User: The target is a glycosyltransferase from Hyphomicrobiales.

Target sequence: MPAGKDLKIAMVSRMVWSKGADIAVEAVSIARGRGYDVSLSLYGTPDPSNPRSLSEDTLKNWSKLPGIEWHGSTRDVRQIWAAHDLACLPTRGGEGLPRSILEAGACGRAILTTDVPGCRDLVRDGQEGWLVPPDDAAALADRICALALDRQLVAQAGINARQRITSGFTEAHVMAQMSGIYRSFAMKPA

Starting minibinder: MKEELEEKAKKIYRRVVNILLAVTSILAKLAKNKEESQRIREKGMEILGKVAEKYKEVLKEIRR

Structure prediction before any mutation:
Amino acid sequence: MPAGKDLKIAMVSRMVWSKGADIAVEAVSIARGRGYDVSLSLYGTPDPSNPRSLSEDTLKNWSKLPGIEWHGSTRDVRQIWAAHDLACLPTRGGEGLPRSILEAGACGRAILTTDVPGCRDLVRDGQEGWLVPPDDAAALADRICALALDRQLVAQAGINARQRITSGFTEAHVMAQMSGIYRSFAMKPA
Amino acid sequence: MKEELEEKAKKIYRRVVNILLAVTSILAKLAKNKEESQRIREKGMEILGKVAEKYKEVLKEIRR
Repeated sequence: MPAGKDLKIAMVSRMVWSKGADIAVEAVSIARGRGYDVSLSLYGTPDPSNPRSLSEDTLKNWSKLPGIEWHGSTRDVRQIWAAHDLACLPTRGGEGLPRSILEAGACGRAILTTDVPGCRDLVRDGQEGWLVPPDDAAALADRICALALDRQLVAQAGINARQRITSGFTEAHVMAQMSGIYRSFAMKPA
Repeated sequence: MKEELEEKAKKIYRRVVNILLAVTSILAKLAKNKEESQRIREKGMEILGKVAEKYKEVLKEIRR
């Protein structure tokens, strides 16, 4: 509903199954099928060392879909976020807080991600962005559709994300990870 | 094993340092003026120091 402007979504990650590019592609295709003016840019490459890596052929085929484009890798994420409204990382988890969503938030972009450990530490639903269940392309699509109708909400969440990151989140996060090593070393079944 | 715990600790330390450097660089380059940019870089170095000290503590505990 914004006057003729599309919602430009980017996903920046290695192109492996756990990061959820398939879920992002499906969700954006659903939203576009409903008539919403949204697009998805995928940045990153397959990881041959990962047994669940996506293939280049898969990424190229997705890039033929309307509103979806795979760009390979980039050296400067600031250029990516300057060109996009919303970061999307529908990760399946298992990695803590992904660096890419910290970078997007530091660039002042709202974050649409999944309710998994790490991601929920940075993103409080409705504040720095939004949380959806993992492996749920329909829920992700519903959120994308709602955001396409309210660009001011997206812009404000981006401001909130950068503010949270500059206000001490990064220090708290890295110190918690270092302390987690300590607990890992000292923790016993009890 | 102690050797496996040291490798795990080193891997996490490197990941944490990478995150901190990447975020600090972005924030400093997007700061509104040079004074804010410098404060951001100084804070990043302060945090790096804290992380390095915590890492040394972790290694001492593993080796005990």

Model: All structures and outcomes here come from computational prediction, with nothing measured in a lab.

User: What does Ala9→Arg + Leu27→Asp do to the binder?

Model: It is predicted to be strongly deleterious, so the starting design remains the baseline. Ala9 rests against target Ile181, and Leu27 against target Ala106, Arg162 and Thr166. The mutant cannot be placed reliably, perhaps because charged groups are costly to bury at these sites.

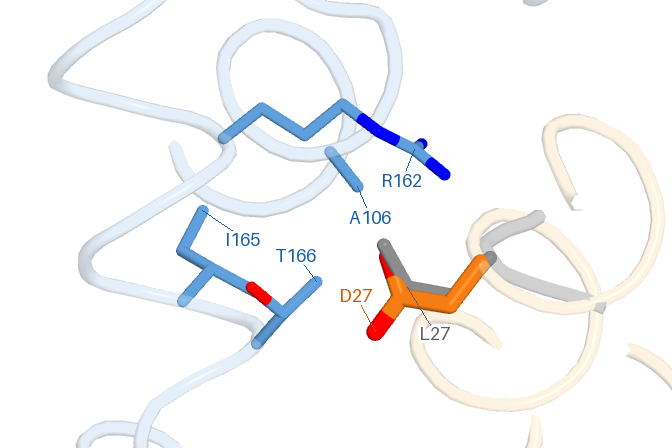
Leu27→Asp overlaid on the baseline pose, with the old side chain gray, the new one orange, and target Ala106, Arg162, Ile165 and Thr166 blue. In every panel, a dashed line is a polar contact in that particular model; the discussion ignores those that don't recur across predictions.

User: And Leu5→Lys + Glu61→Arg?

Model: The modelled interface improves, making this the new baseline. Lys5 keeps leucine's contact with target Phe185. Arg61 retains target Tyr182, adds Met187, Lys188 and Ala190, and hydrogen-bonds to the Lys188 backbone. Arginine's reach and hydrogen-bond donors may suit this end of the target, though either replacement could be responsible.

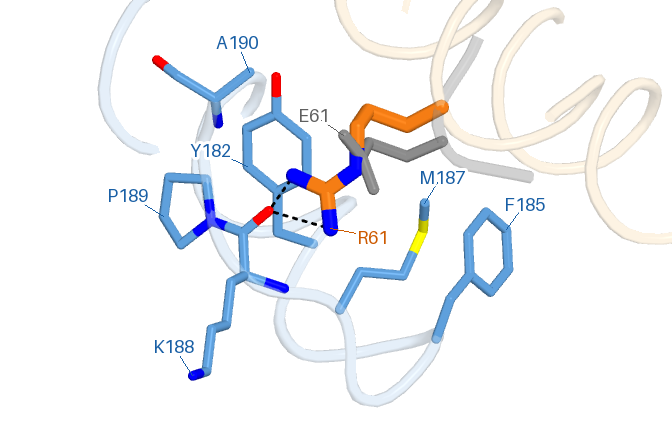
Glu61→Arg with target Tyr182, Met187, Lys188 and Ala190.

User: What about Leu30→Met?

Model: The predicted effect is negative. Both side chains meet target Cys107, so the contacts do not explain it. Flexible methionine may simply fit less snugly than leucine.

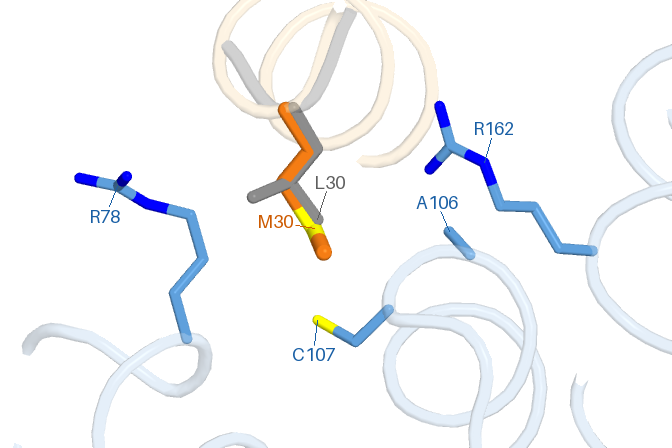
Leu30→Met with target Arg78, Ala106, Cys107 and Arg162.

User: How does Ile26→Ser + Val58→Tyr fare?

Model: It is a far poorer predicted binder. Ile26 lies against target Glu103, Ala106 and Cys107, and Val58 against target Ile181 and Tyr182. The mutant has no trustworthy placement; serine may give up nonpolar packing, or tyrosine may crowd its site.

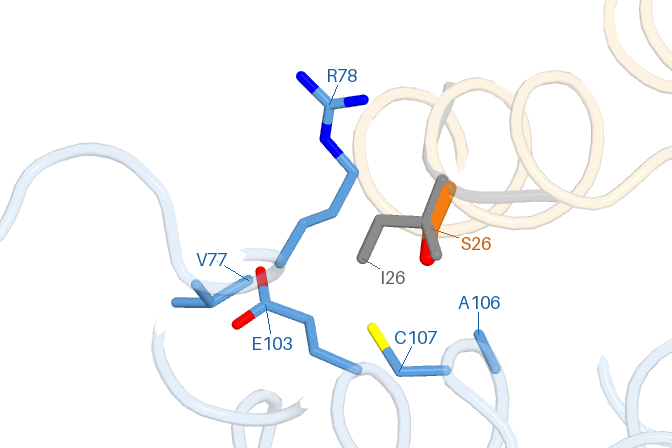
Ile26→Ser overlaid on the baseline pose, with target Glu103, Ala106 and Cys107.

User: And Ile26→Asp + Lys29→Tyr?

Model: This is expected to hurt badly. Tyr29 trades a like-charge encounter with target Arg78 for a hydrogen bond, and Asp26 forms a salt bridge with target Arg99. However, Asp26 also sits near the negative target Glu103, and binder Leu27 loses target Ala106 and Thr166. Repulsion and lost packing plausibly outweigh the new polar bonds.

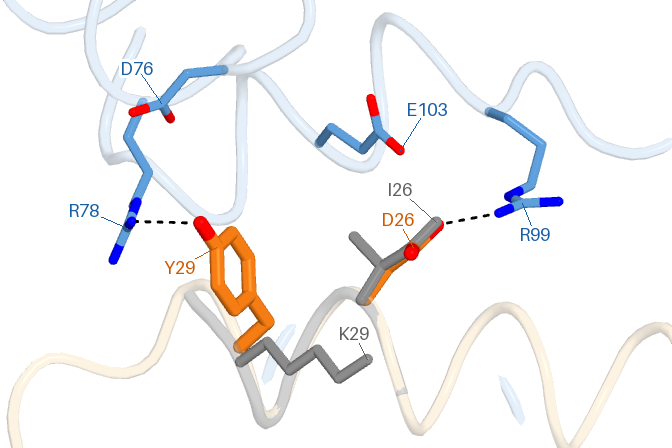
Ile26→Asp + Lys29→Tyr with target Arg78, Arg99 and Glu103.

User: What happens with Val51→Phe + Ile62→Val?

Model: The modelled interface deteriorates sharply. Phe51 still meets target Val174 and Met178, while Val62 keeps target Phe185 but loses Met187. The binder shifts, separating its Tyr13 and Val16 from target Met178. The bulky ring may force that movement, but its effect is not isolated.

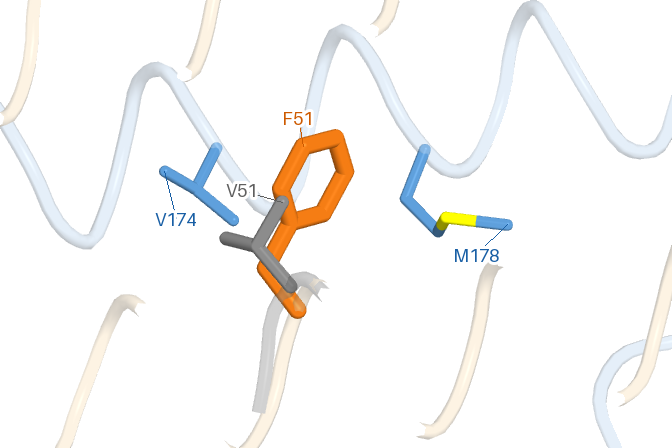
Val51→Phe with target Val174 and Met178.

User: What about Asn18→Ser + Leu20→Tyr?

Model: The pair is predicted to be deleterious. The original residues only graze the target, whereas Ser18 hydrogen-bonds to target Arg99 and Tyr20 leans on target Thr170 and Val174. These gains leave the result unexplained: added contacts need not mean a better fit.

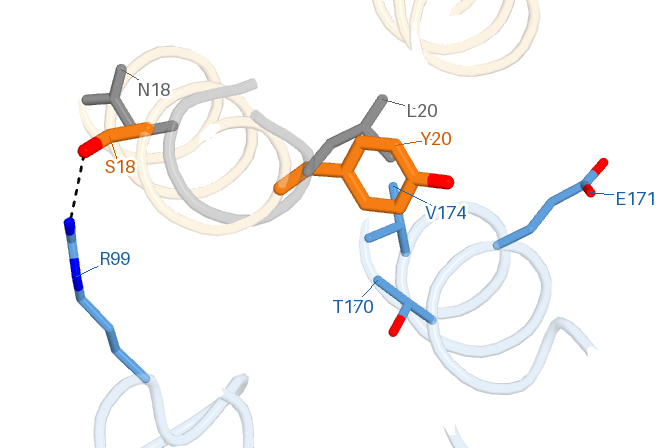
Asn18→Ser + Leu20→Tyr with target Arg99, Thr170 and Val174.

User: And Leu30→Val + Tyr55→Phe?

Model: The predicted effect is strongly negative. Val30 loses target Cys107 and only brushes Ala106 and Arg162, while Phe55 preserves the contact with target Met178. Valine may be too short here, although removing tyrosine's hydroxyl could also matter.

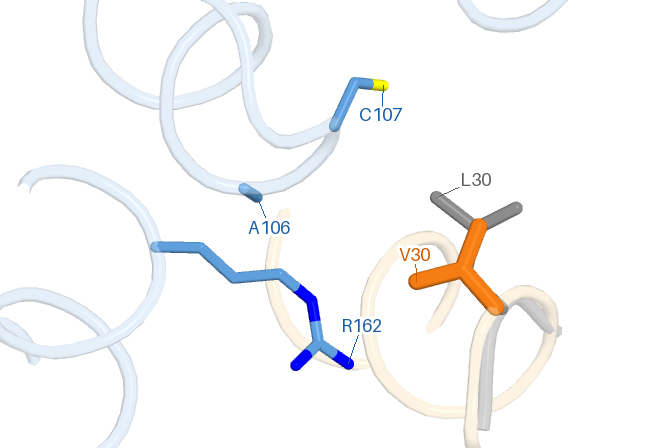
Leu30→Val with target Ala106, Cys107 and Arg162.

User: How about Ala31→Leu + Arg61→Asp?

Model: This mutant is a much poorer predicted binder. Ala31, in a binder loop, skims target Arg162, while Leu31 finds no lasting partner. Asp61 gives up arginine's packing and hydrogen bond, keeping only faint contact with target Lys188. A short acidic side chain may be a poor match there.

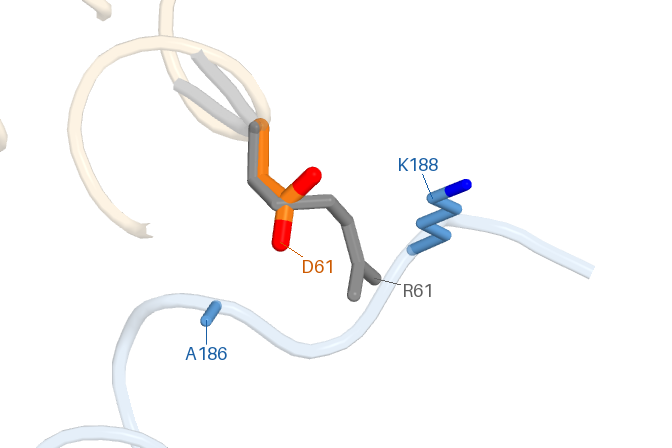
Arg61→Asp with target Ala186 and Lys188.

User: What does Tyr13→Leu + Leu20→Asn do?

Model: It is expected to hurt. Leu13 scarcely reaches target Met178, where tyrosine rests, and Asn20 stays as marginal to target Thr170 as leucine. Binder Val51 also loses target Val174. Thinner nonpolar coverage of this target helix is a possible cause.

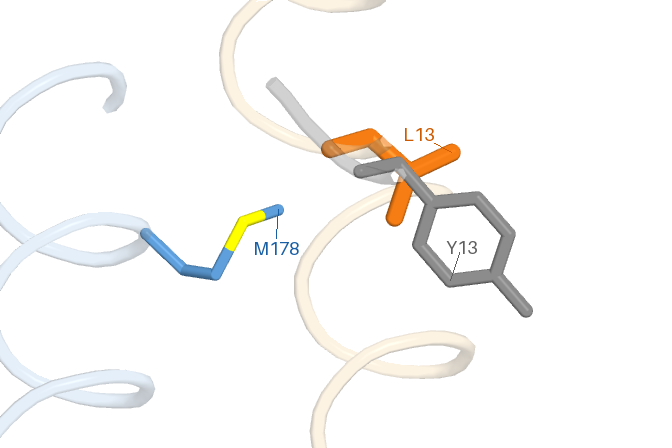
Tyr13→Leu with target Met178.

User: And Val16→Ala + Arg61→Tyr?

Model: This is predicted to be about neutral, and the baseline stays. Ala16 keeps target Val174 but loses Gln177 and Met178, and Tyr61 has no persistent contact. Binder Ile12 and Ile19 pick up target Gln177 and Val174, respectively, which may compensate. Arg61's contacts therefore seem dispensable, at least in this combination.

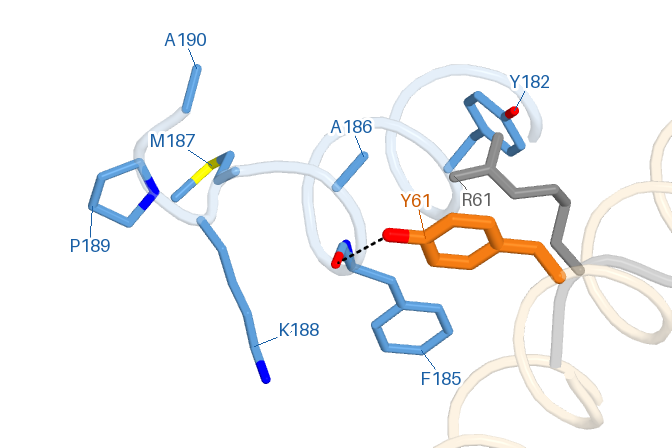
Arg61→Tyr with target Tyr182, Phe185, Met187 and Lys188.

User: What about Asn18→Val + Val23→Phe?

Model: The modelled interface deteriorates. Val18 loses a glancing contact with target Arg99. Phe23 extends beyond valine's partner, target Thr170, to Leu97, Leu102 and His173, but binder Ile26 and Leu27 both exchange target Ala106 for other neighbours. Accommodating the ring may disturb the nearby packing.

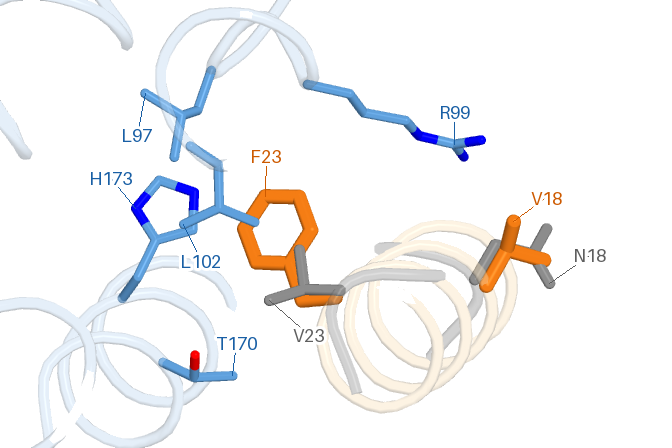
Asn18→Val + Val23→Phe with target Leu97, Arg99, Leu102, Thr170 and His173.

User: How does Ile26→Trp fare?

Model: It is predicted to be severely deleterious. Isoleucine's fit against target Glu103, Ala106 and Cys107 gives way to a complex with no dependable arrangement. Tryptophan is probably too large. Together with the serine and aspartate mutants, this suggests a site for a medium-sized nonpolar residue.

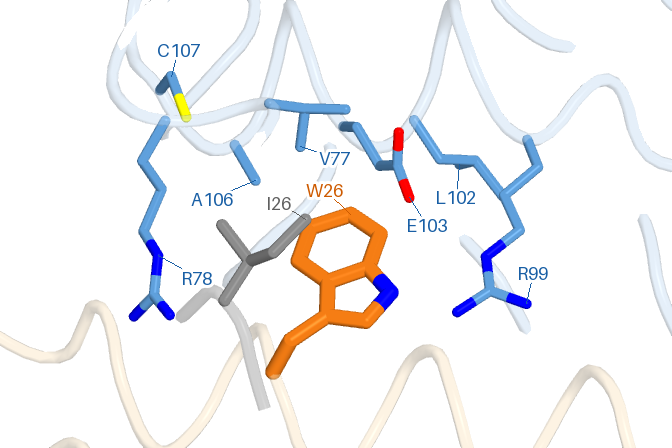
Ile26→Trp with target Glu103, Ala106 and Cys107.

User: And Lys5→Leu + Val16→Ile?

Model: The predicted effect is large and negative. Leu5 still meets target Phe185, and Ile16 keeps target Val174, Gln177 and Met178, though binder Tyr55 loses Met178. So small a contact change hardly explains the drop. Crowding at position 16 or the loss of lysine could contribute.

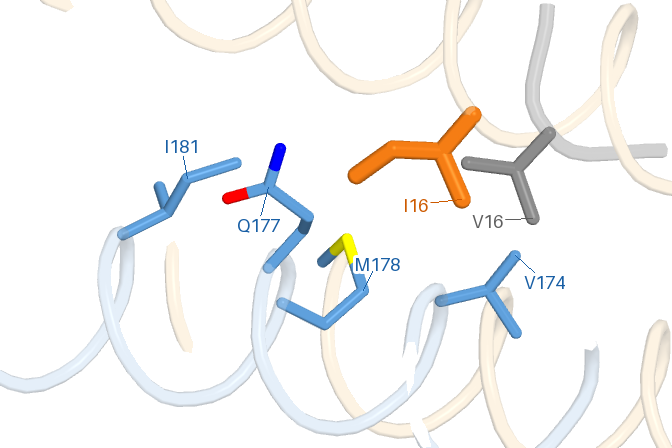
Val16→Ile with target Val174, Gln177, Met178 and Ile181.

User: What happens with Ile62→Thr?

Model: It gives a poorer predicted binder. Thr62 holds on to target Phe185 but loses Met187, while binder Val58 gains Phe185. A smaller, more polar side chain probably covers this hydrophobic patch less well; valine here also loses Met187.

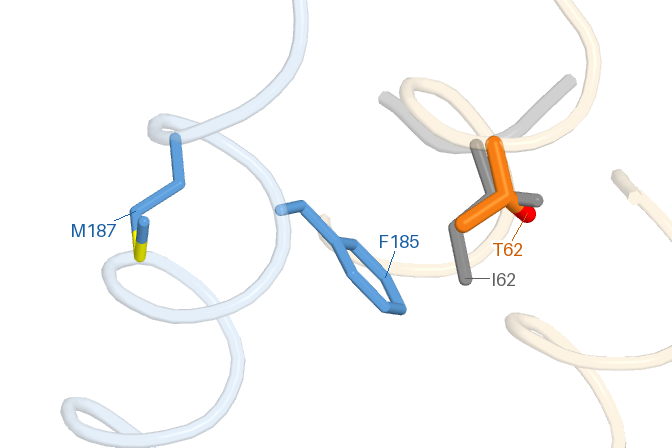
Ile62→Thr with target Phe185 and Met187.

User: How about Arg15→Ile + Lys54→Val?

Model: These replacements are expected to hurt. Ile15 loses arginine's light touch on target Gln177. Lys54 spans target Met175, Met178 and Tyr182, whereas Val54 reaches only Met178. Lysine's long hydrocarbon stem may supply packing that valine cannot.

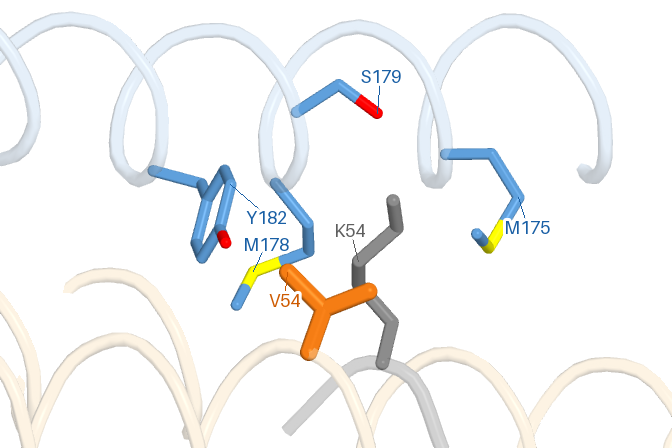
Lys54→Val with target Met175, Met178 and Tyr182.

User: And Ile47→Thr?

Model: It is predicted to be beneficial and joins the baseline. Both residues sit against target Glu171, and polar threonine may be the better neighbour for a carboxylate, although no hydrogen bond appears. Elsewhere, binder Leu27 trades target Thr166 for Ile165, binder Glu57 and Val58 gain target Tyr182 and Phe185, respectively, and binder Tyr13 loses target Met178. The benefit may thus be partly indirect.

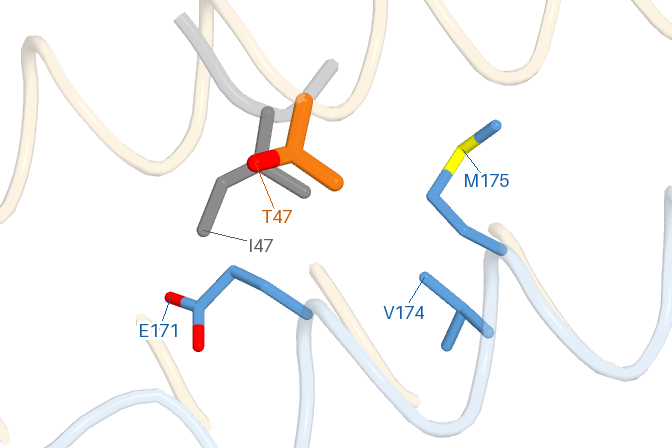
Ile47→Thr with target Glu171, Val174 and Met175.

User: Which design is best overall, and what does this target want?

Model: The best carries Leu5→Lys + Ile47→Thr + Glu61→Arg. It is a far better predicted binder than the start, with a confidently modelled interface.

Final sequence: MKEEKEEKAKKIYRRVVNILLAVTSILAKLAKNKEESQRIREKGMETLGKVAEKYKEVLKRIRR

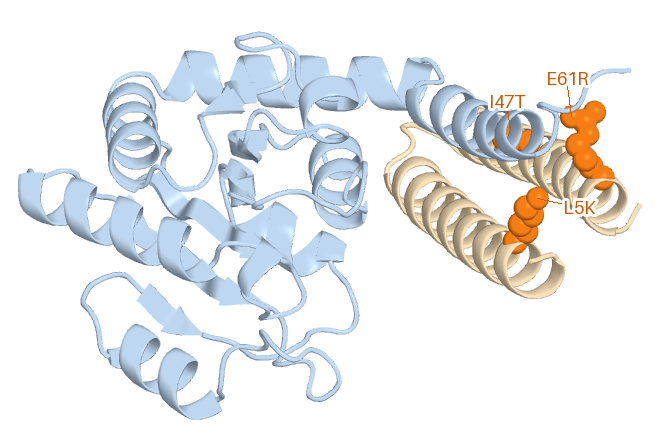
The final complex, with the target pale blue, the binder pale orange and the side chains that differ from the start as orange spheres.

The predictions favor medium-sized nonpolar residues on the binder's first helix, with Ile26, Leu27 and Leu30 covering the patch around target Ala106 and Cys107. Single replacements support this at positions 26 and 30. Binder Ile12, Val16, Val23, Val51, Tyr55, Val58 and Ile62 follow the target helix from Thr170 to Phe185, with isoleucine preferred over threonine at 62.

Alongside that core, they favor polar Thr47 beside target Glu171 and long, positively charged residues at binder positions 5, 54 and 61. The evidence for those long residues comes only from paired replacements, and tyrosine at 61 is tolerated alongside Ala16.

They disfavor tryptophan at 26 and methionine at 30. Paired mutants also caution against acids at 26, 27 or 61, shorter side chains at 13, 26, 30 or 54, and enlarging the valines at 16, 23, 51 or 58, even where the extra bulk adds contacts.